The target was a bacterial virulence protein.

Target sequence: MIKSIDHIVLTAQNIEQTITFYCDVLEMQLETFAPPDGSPARQALKFGNQKINLHDAKAPYVPHAKNPTSGAIDICFLSDLSIQEWIKRFGSHNIPIENGPVQKTGATGPLMSIYVRDPDGSLIEISNQI

Starting minibinder sequence: SLRERMLRRYTAIYERYKRESIRLQRQLGKTEEGSREFNALMAQYLKVAAKISRVPRIINALSQ

Here is the predicted structure of the unmutated complex.
């Protein structure tokens, strides 16, 4: 029986720009790990009890999604930092808010959300539960 | 056509509000959270954000 999402894969056009956005702006933690099969070290973005494994768009790891395309993620992150604090934070980093604040329907109840784009144009929603 | 002129008008309004929202957002980034200045800027930003949200609905209604 499925319990939760453990991780997803993000295909990045420029790994360093992606790390800068997710780690410096969203405050995720960069992890470098060595796969047990002896493959070269890989990078992931950790937050809470979950992670995002990074693939380079120029050379995606096998196996990968059928269309391992940069800019293809549309994902919502929950945060305890208020939406007003996020508006200020994105302003400090010169990241335009594309939409919001706006109320949305979340998995466990209503959300107050804002939307930004990551470096590849993936749609990133940041939400407070309300 | 009339509809083409209305579409150009609403696109220009949207672009103007987007530029204003970006300007306000940058100012908020440099302003101390909780200050009187921050609260005033946030109120302005939220008004502009609400206007931005309404423009697509107006365009869609005109398409009906």
């Amino acid at each position: 029986m499925i319990k939760s999402i453990d991780h997803i894969v993000l295909t990045a056009q420029n790994i360093e720009q992606t790390i800068t956005f997710y780690c410096d702006v969203l405050e995720m933690q960069l992890e470098t790990f060595a796969p047990p099969d002896g493959s070269p070290a890989r990078q992931a973005l950790k937050f809470g009890n979950q992670k995002i494994n990074l693939h380079d768009a120029k050379a995606p790891y096998v196996p990968h999604a059928k269309n391992p395309t940069s800019g293809a993620i549309d994902i919502c992150f929950l945060s305890d930092l208020s939406i007003q604090e996020w508006i200020k934070r994105f302003g400090s980093h010169n990241i335009p808010i594309e939409n919001g604040p706006v109320q949305k329907t979340g998995a466990t109840g209503p959300l107050m959300s804002i939307y930004v784009r990551d470096p590849d144009g993936s749609l990133i929603e940041i939400s407070n539960q309300i | 056509s009339l509809r083409e002129r209305m579409l150009r008008r609403y696109t220009a309004i949207y672009e103007r509000y987007k530029r204003e929202s970006i300007r306000l957002q940058r100012q908020l980034g440099k302003t101390e959270e909780g200050s009187r200045e921050f609260n005033a800027l946030m109120a302005q930003y939220l008004k502009v954000a609400a206007k931005i949200s309404r423009v697509p609905r107006i365009i869609n209604a005109l398409s009906q």

All structures and binding changes described here were predicted by computer, not measured in experiments.

## Mutant 1

The binder substitutions Lys30→Tyr/Met42→Gln were predicted to be strongly deleterious. In the starting design, Lys30 only grazed the target's Lys88, whereas Met42, on the second helix, rested against its Gln84 and Ile87. The mutant could not be placed reliably on the target, so its contacts were unknown. Losing a hydrophobic partner for Ile87 was a plausible cause, though the two substitutions were not separated.

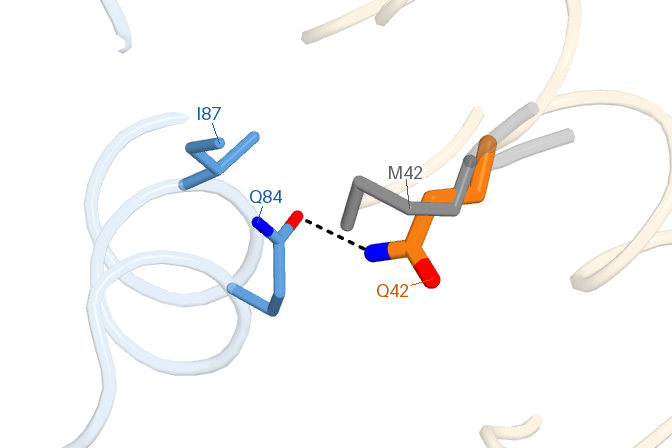
Met42→Gln is shown beside target Gln84 and Ile87, with the old side chain in gray, the new one in orange and target residues in blue. These views use one predicted model apiece and draw its polar contacts as dashes; the text follows the consensus of the predictions, so the two can differ.

## Mutant 2

With Glu33→Arg/Ala49→Gly, predicted binding was reduced, and the starting design stayed. In the binder's loop, Glu33 had sat near the target's similarly charged Glu85. Arginine formed a salt bridge with that residue and a hydrogen bond to target Ser82. However, glycine gave up the second helix's light contact with target Gly100 and Pro101, and binder Leu28 lost its backbone hydrogen bond to target Lys88. These losses, or glycine's tendency to loosen helices, may have outweighed the charge pairing.

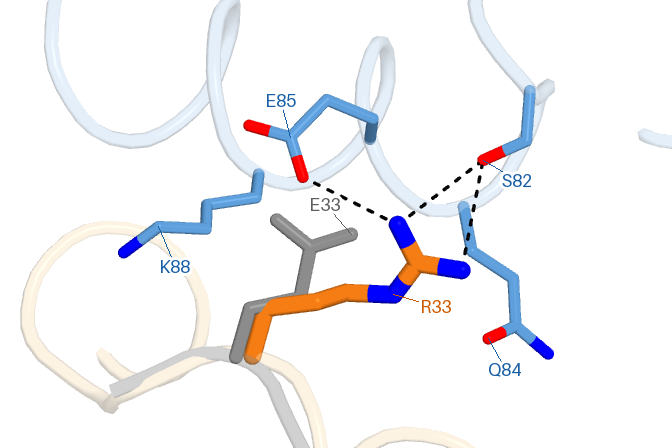
Glu33→Arg is shown with target Ser82, Gln84, Glu85 and Lys88.

## Mutant 3

Tyr45→Phe, on the second helix, was predicted to be neutral and was not kept. Both rings lay against the target's Ile87, and phenylalanine also reached its Ile97. The tyrosine hydroxyl therefore seemed dispensable.

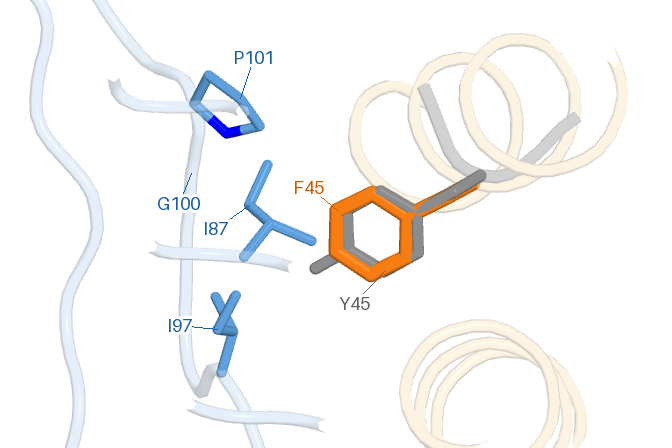
Tyr45→Phe is shown among target Ile87, Ile97, Gly100 and Pro101.

## Mutant 4

Lys18→Leu/Leu28→Ile, both on the first helix, were predicted to strengthen binding greatly, giving a new best design so far. Lys18 had donated a hydrogen bond to the backbone of target Ile97, while leucine only brushed Ile97 and Glu98. At binder position 28, a backbone hydrogen bond to target Lys88 gave way to packing against that lysine.

Elsewhere, binder Tyr14 gained a hydrogen bond to the backbone of target Glu98, and binder Ser53 met target Val102. The helices may have settled into a better fit, but neither substitution could be credited alone.

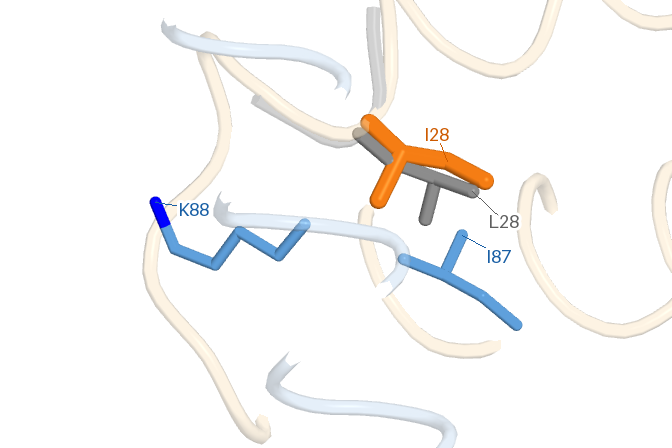
Leu28→Ile is shown next to target Ile87 and Lys88.

## Mutant 5

After Met42→Gln/Ala49→Gln, the modelled interaction got much weaker than in the new best design so far. Gln42 touched target Gln84 and hydrogen-bonded to its backbone, but lacked methionine's contact with Ile87. Gln49 pressed against target Asn99 and Gly100, and both it and binder Tyr45 bonded to the Gly100 backbone. Meanwhile, binder Ser53 lost its bond to target Asn99 and its packing against Val102. The added hydrogen bonds apparently could not replace what was lost.

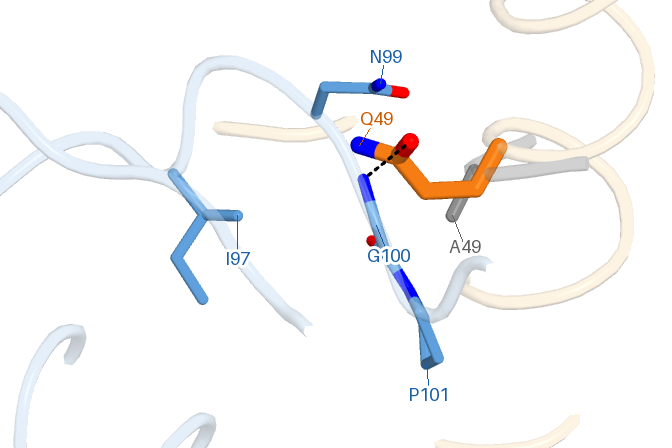
Ala49→Gln is shown with target Ile97, Asn99, Gly100 and Pro101.

## Mutant 6

Ser63→Arg left predicted binding unchanged and was set aside. Near the end of the binder's second helix, neither side chain made lasting contact with the target.

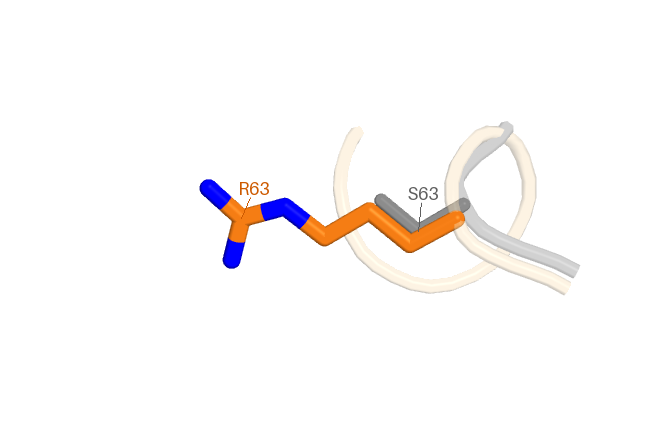
Ser63→Arg is shown with no target residue close enough to draw.

## Mutant 7

Ile22→Val/Met42→Arg were predicted to diminish binding sharply. Ile22, on the first helix, had leaned on target Pro96, and Met42 on target Gln84 and Ile87. No dependable bound arrangement emerged for the mutant. As with glutamine earlier, a polar replacement for Met42 accompanied a large loss, suggesting that this patch favored a hydrophobic partner, although valine may have contributed.

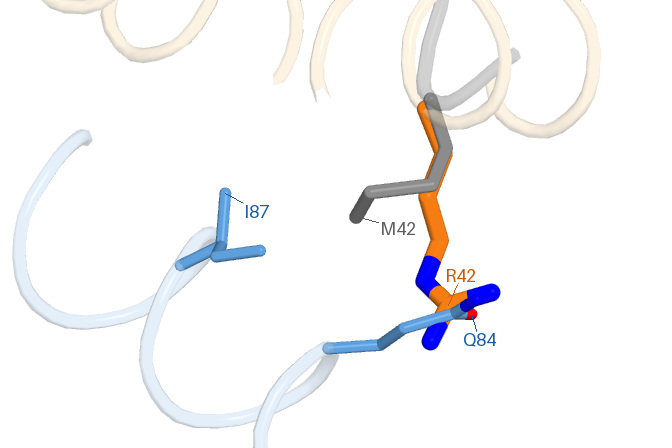
Met42→Arg is laid onto the earlier design's pose, beside target Gln84 and Ile87.

## Mutant 8

The loop substitution Glu33→Ala was predicted to be neutral, and glutamate stayed. Alanine kept the contact with target Lys88 while giving up both the packing and the like-charge encounter with target Glu85. Either that repulsion cost little, or its relief was offset by the lost packing.

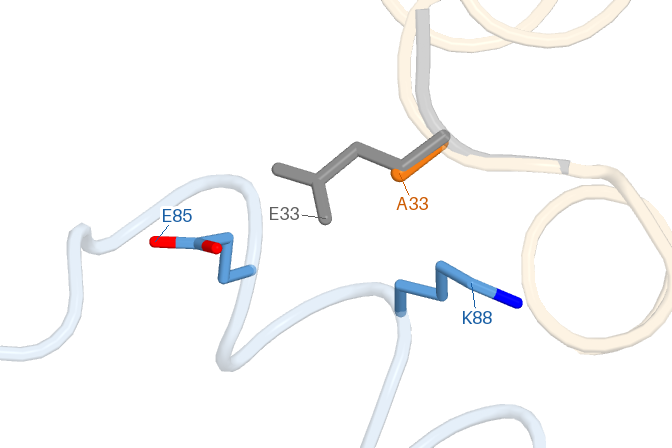
Glu33→Ala is shown near target Glu85 and Lys88.

## Mutant 9

With Ser53→Phe, on the second helix, predicted binding was greatly reduced. Serine had hydrogen-bonded to the target's Asn99 and Gly100 backbone while touching its Val102. Phenylalanine retained only the Val102 contact. The site appeared to suit a small hydroxyl group that could bond with the target's loop, which a bulky nonpolar ring could not do.

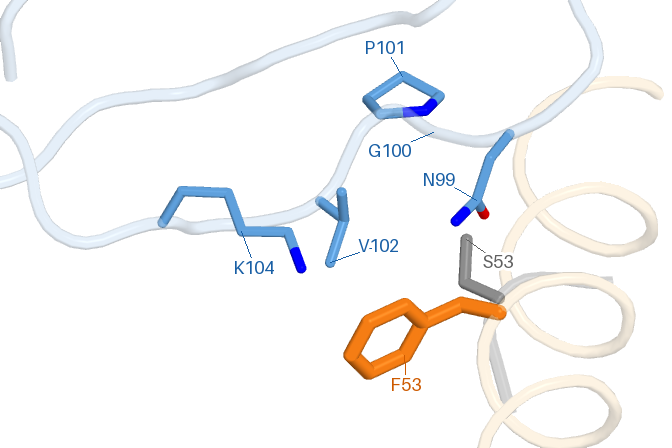
Ser53→Phe is shown with target Asn99, Gly100, Pro101, Val102 and Lys104.

## Mutant 10

Phe38→Asn, early in the second helix, was predicted to weaken binding severely. The ring had lain against target Lys88, whose long hydrocarbon stem offers a nonpolar surface. Asparagine instead hydrogen-bonded to target Gln84. The binder's first helix picked up some contacts, but its Gly29 lost backbone hydrogen bonds to target Lys88 and Ser92. The ring may thus have helped hold the lysine and its neighboring bonds in place.

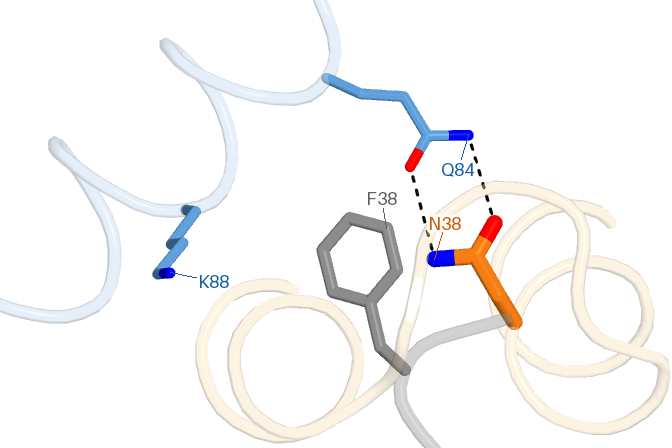
Phe38→Asn is shown beside target Gln84 and Lys88.

## Mutant 11

Pro56→Val, late in the second helix, was predicted to boost binding, and this mutant became the best design so far. Both residues merely skimmed target Asn99, so the contacts did not explain the gain. Proline lacks the backbone hydrogen that helices use for bonding, and replacing it may have steadied the helix near binder Ser53.

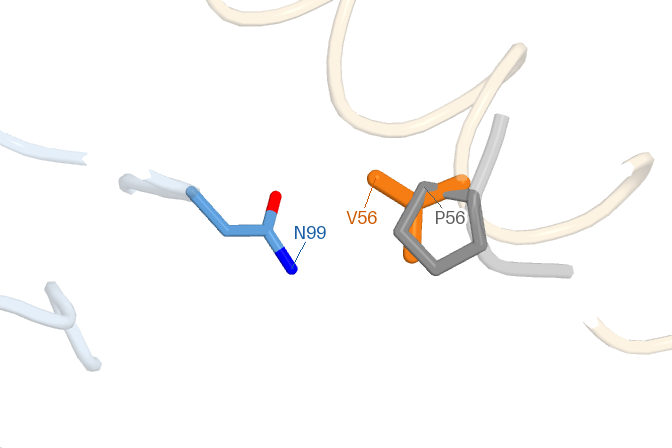
Pro56→Val is shown near target Asn99.

## Mutant 12

Ile13→Val/Glu33→Leu left the modelled interaction about as strong as in the best design so far, and neither was retained. Position 13, on the first helix, had no persistent target contact with either side chain. Leu33 lay against target Glu85 and Lys88 as glutamate had, so removing the charge again brought no evident benefit.

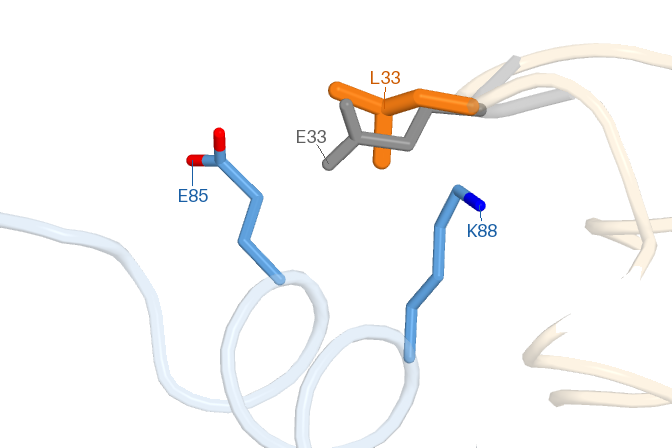
Glu33→Leu is shown with target Glu85 and Lys88.

## Mutant 13

Arg26→Leu/Tyr45→Gln were predicted to be highly deleterious. On the first helix, Arg26 had lightly touched target Gly91 and Asn94, and leucine settled onto Gly91. Gln45 lost the ring's packing against target Ile87 and only grazed Ile97. The binder shifted, trading contacts: its Ile22 left target Pro96 for Gly91 and Asn94, its Ile28 left Lys88, and its Tyr14 lost the bond to the Glu98 backbone. Since phenylalanine had been tolerated at position 45, losing the ring was a reasonable suspect, though not tested alone.

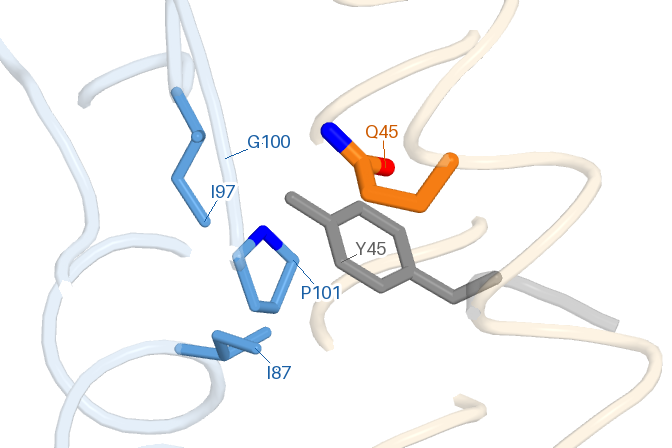
Tyr45→Gln is shown among target Ile87, Ile97, Gly100 and Pro101.

## Mutant 14

With Arg57→Glu/Ser63→Arg, predicted binding was unchanged, and the pair was dropped. Neither second-helix position engaged the target consistently, before or after. Binder Arg26 gained a hydrogen bond to target Asn94, to no apparent advantage.

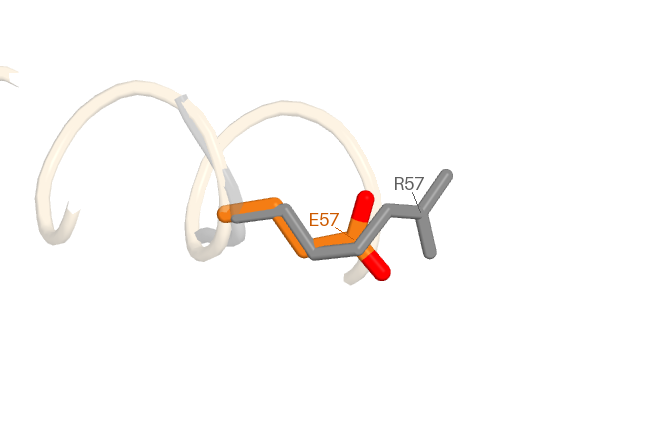
Arg57→Glu is shown without target residues, as none lay close enough.

## Mutant 15

Ile22→Thr/Glu33→Leu were predicted to be neutral and were not carried forward. Threonine, branched like isoleucine, preserved the contact with target Pro96, while leucine preserved those with target Glu85 and Lys88.

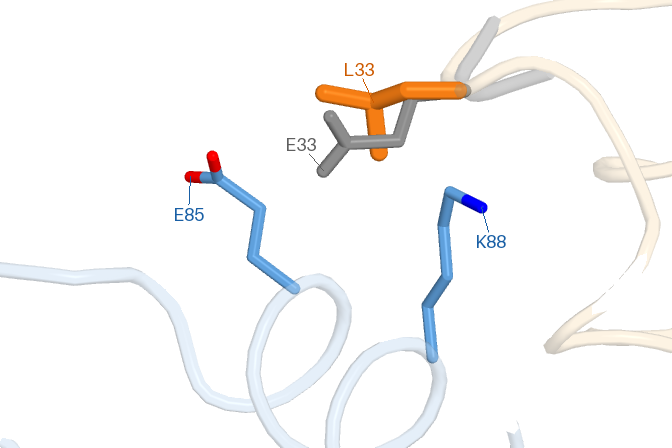
Glu33→Leu is shown beside target Glu85 and Lys88.

## Mutant 16

Following Arg26→His/Ile28→Thr, the modelled interaction got weaker. Histidine turned a glancing contact with target Asn94 into a hydrogen bond. Threonine, however, only brushed target Ile87 and Lys88, where isoleucine had packed against the lysine. The smaller, more polar residue may have covered Lys88 too poorly, although an effect of histidine could not be excluded.

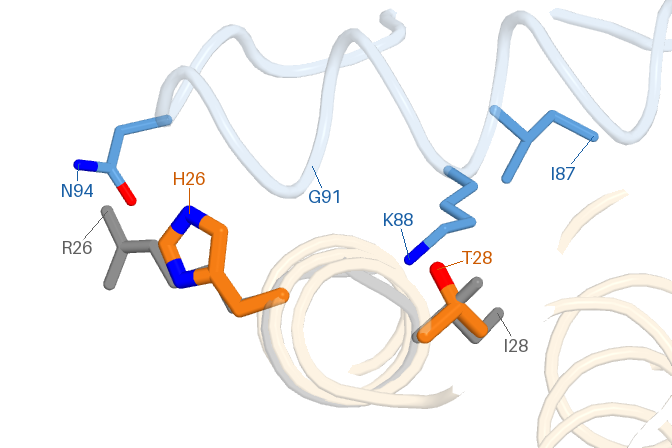
Arg26→His/Ile28→Thr are shown with target Ile87, Lys88, Gly91 and Asn94.

## Mutant 17

Ile22→Thr on its own made no appreciable difference to predicted binding, so isoleucine remained. Both side chains rested on target Pro96, suggesting that this contact did not require a fully hydrophobic partner.

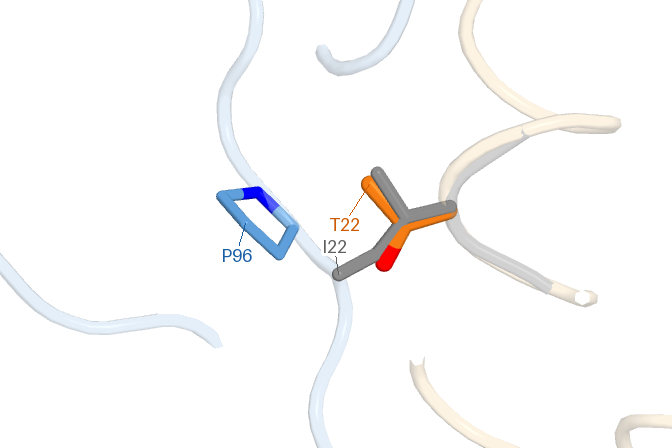
Ile22→Thr is shown next to target Pro96.

## What the predictions favored

The best design overall was mutant 11, which carried Lys18→Leu/Leu28→Ile/Pro56→Val and was predicted to bind far better than the starting design.

Final sequence: SLRERMLRRYTAIYERYLRESIRLQRQIGKTEEGSREFNALMAQYLKVAAKISRVVRIINALSQ

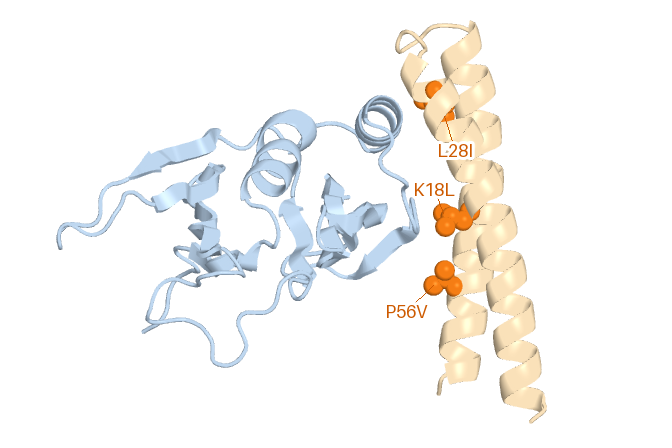
The whole final complex is shown with the target in pale blue, the binder in pale orange and the side chains that differ from the start as orange spheres.

The predictions favored nonpolar cover for the target's Ile87 and Lys88. On the binder, that meant isoleucine at 28, phenylalanine at 38, methionine at 42 and an aromatic ring at 45, with the most direct evidence for Phe38. They also favored a small hydrogen-bonding residue at 53, facing target Asn99, and valine over proline at 56. Leucine at 18 was favored together with Ile28.

Hydrogen bonds completed the modelled interface. Binder Tyr14 reached the backbone of target Glu98, binder Gln25 reached that of target Ile95 and Ile97, and the binder's backbone at Gly29 and Thr31 held target Lys88. These binder residues were never varied, nor was Leu46, which lay against target Pro101. Binder position 22 accepted threonine, position 33 accepted alanine or leucine, and the changes tried at 13, 57 and 63 appeared to matter little.

The predictions argued against a bulky ring at binder position 53 and against polar replacements at 28, 38, 42 and 45, although only the one at 38 was tested alone. They generally favored preserving the existing packing and backbone bonds over trading them for a new hydrogen bond or salt bridge.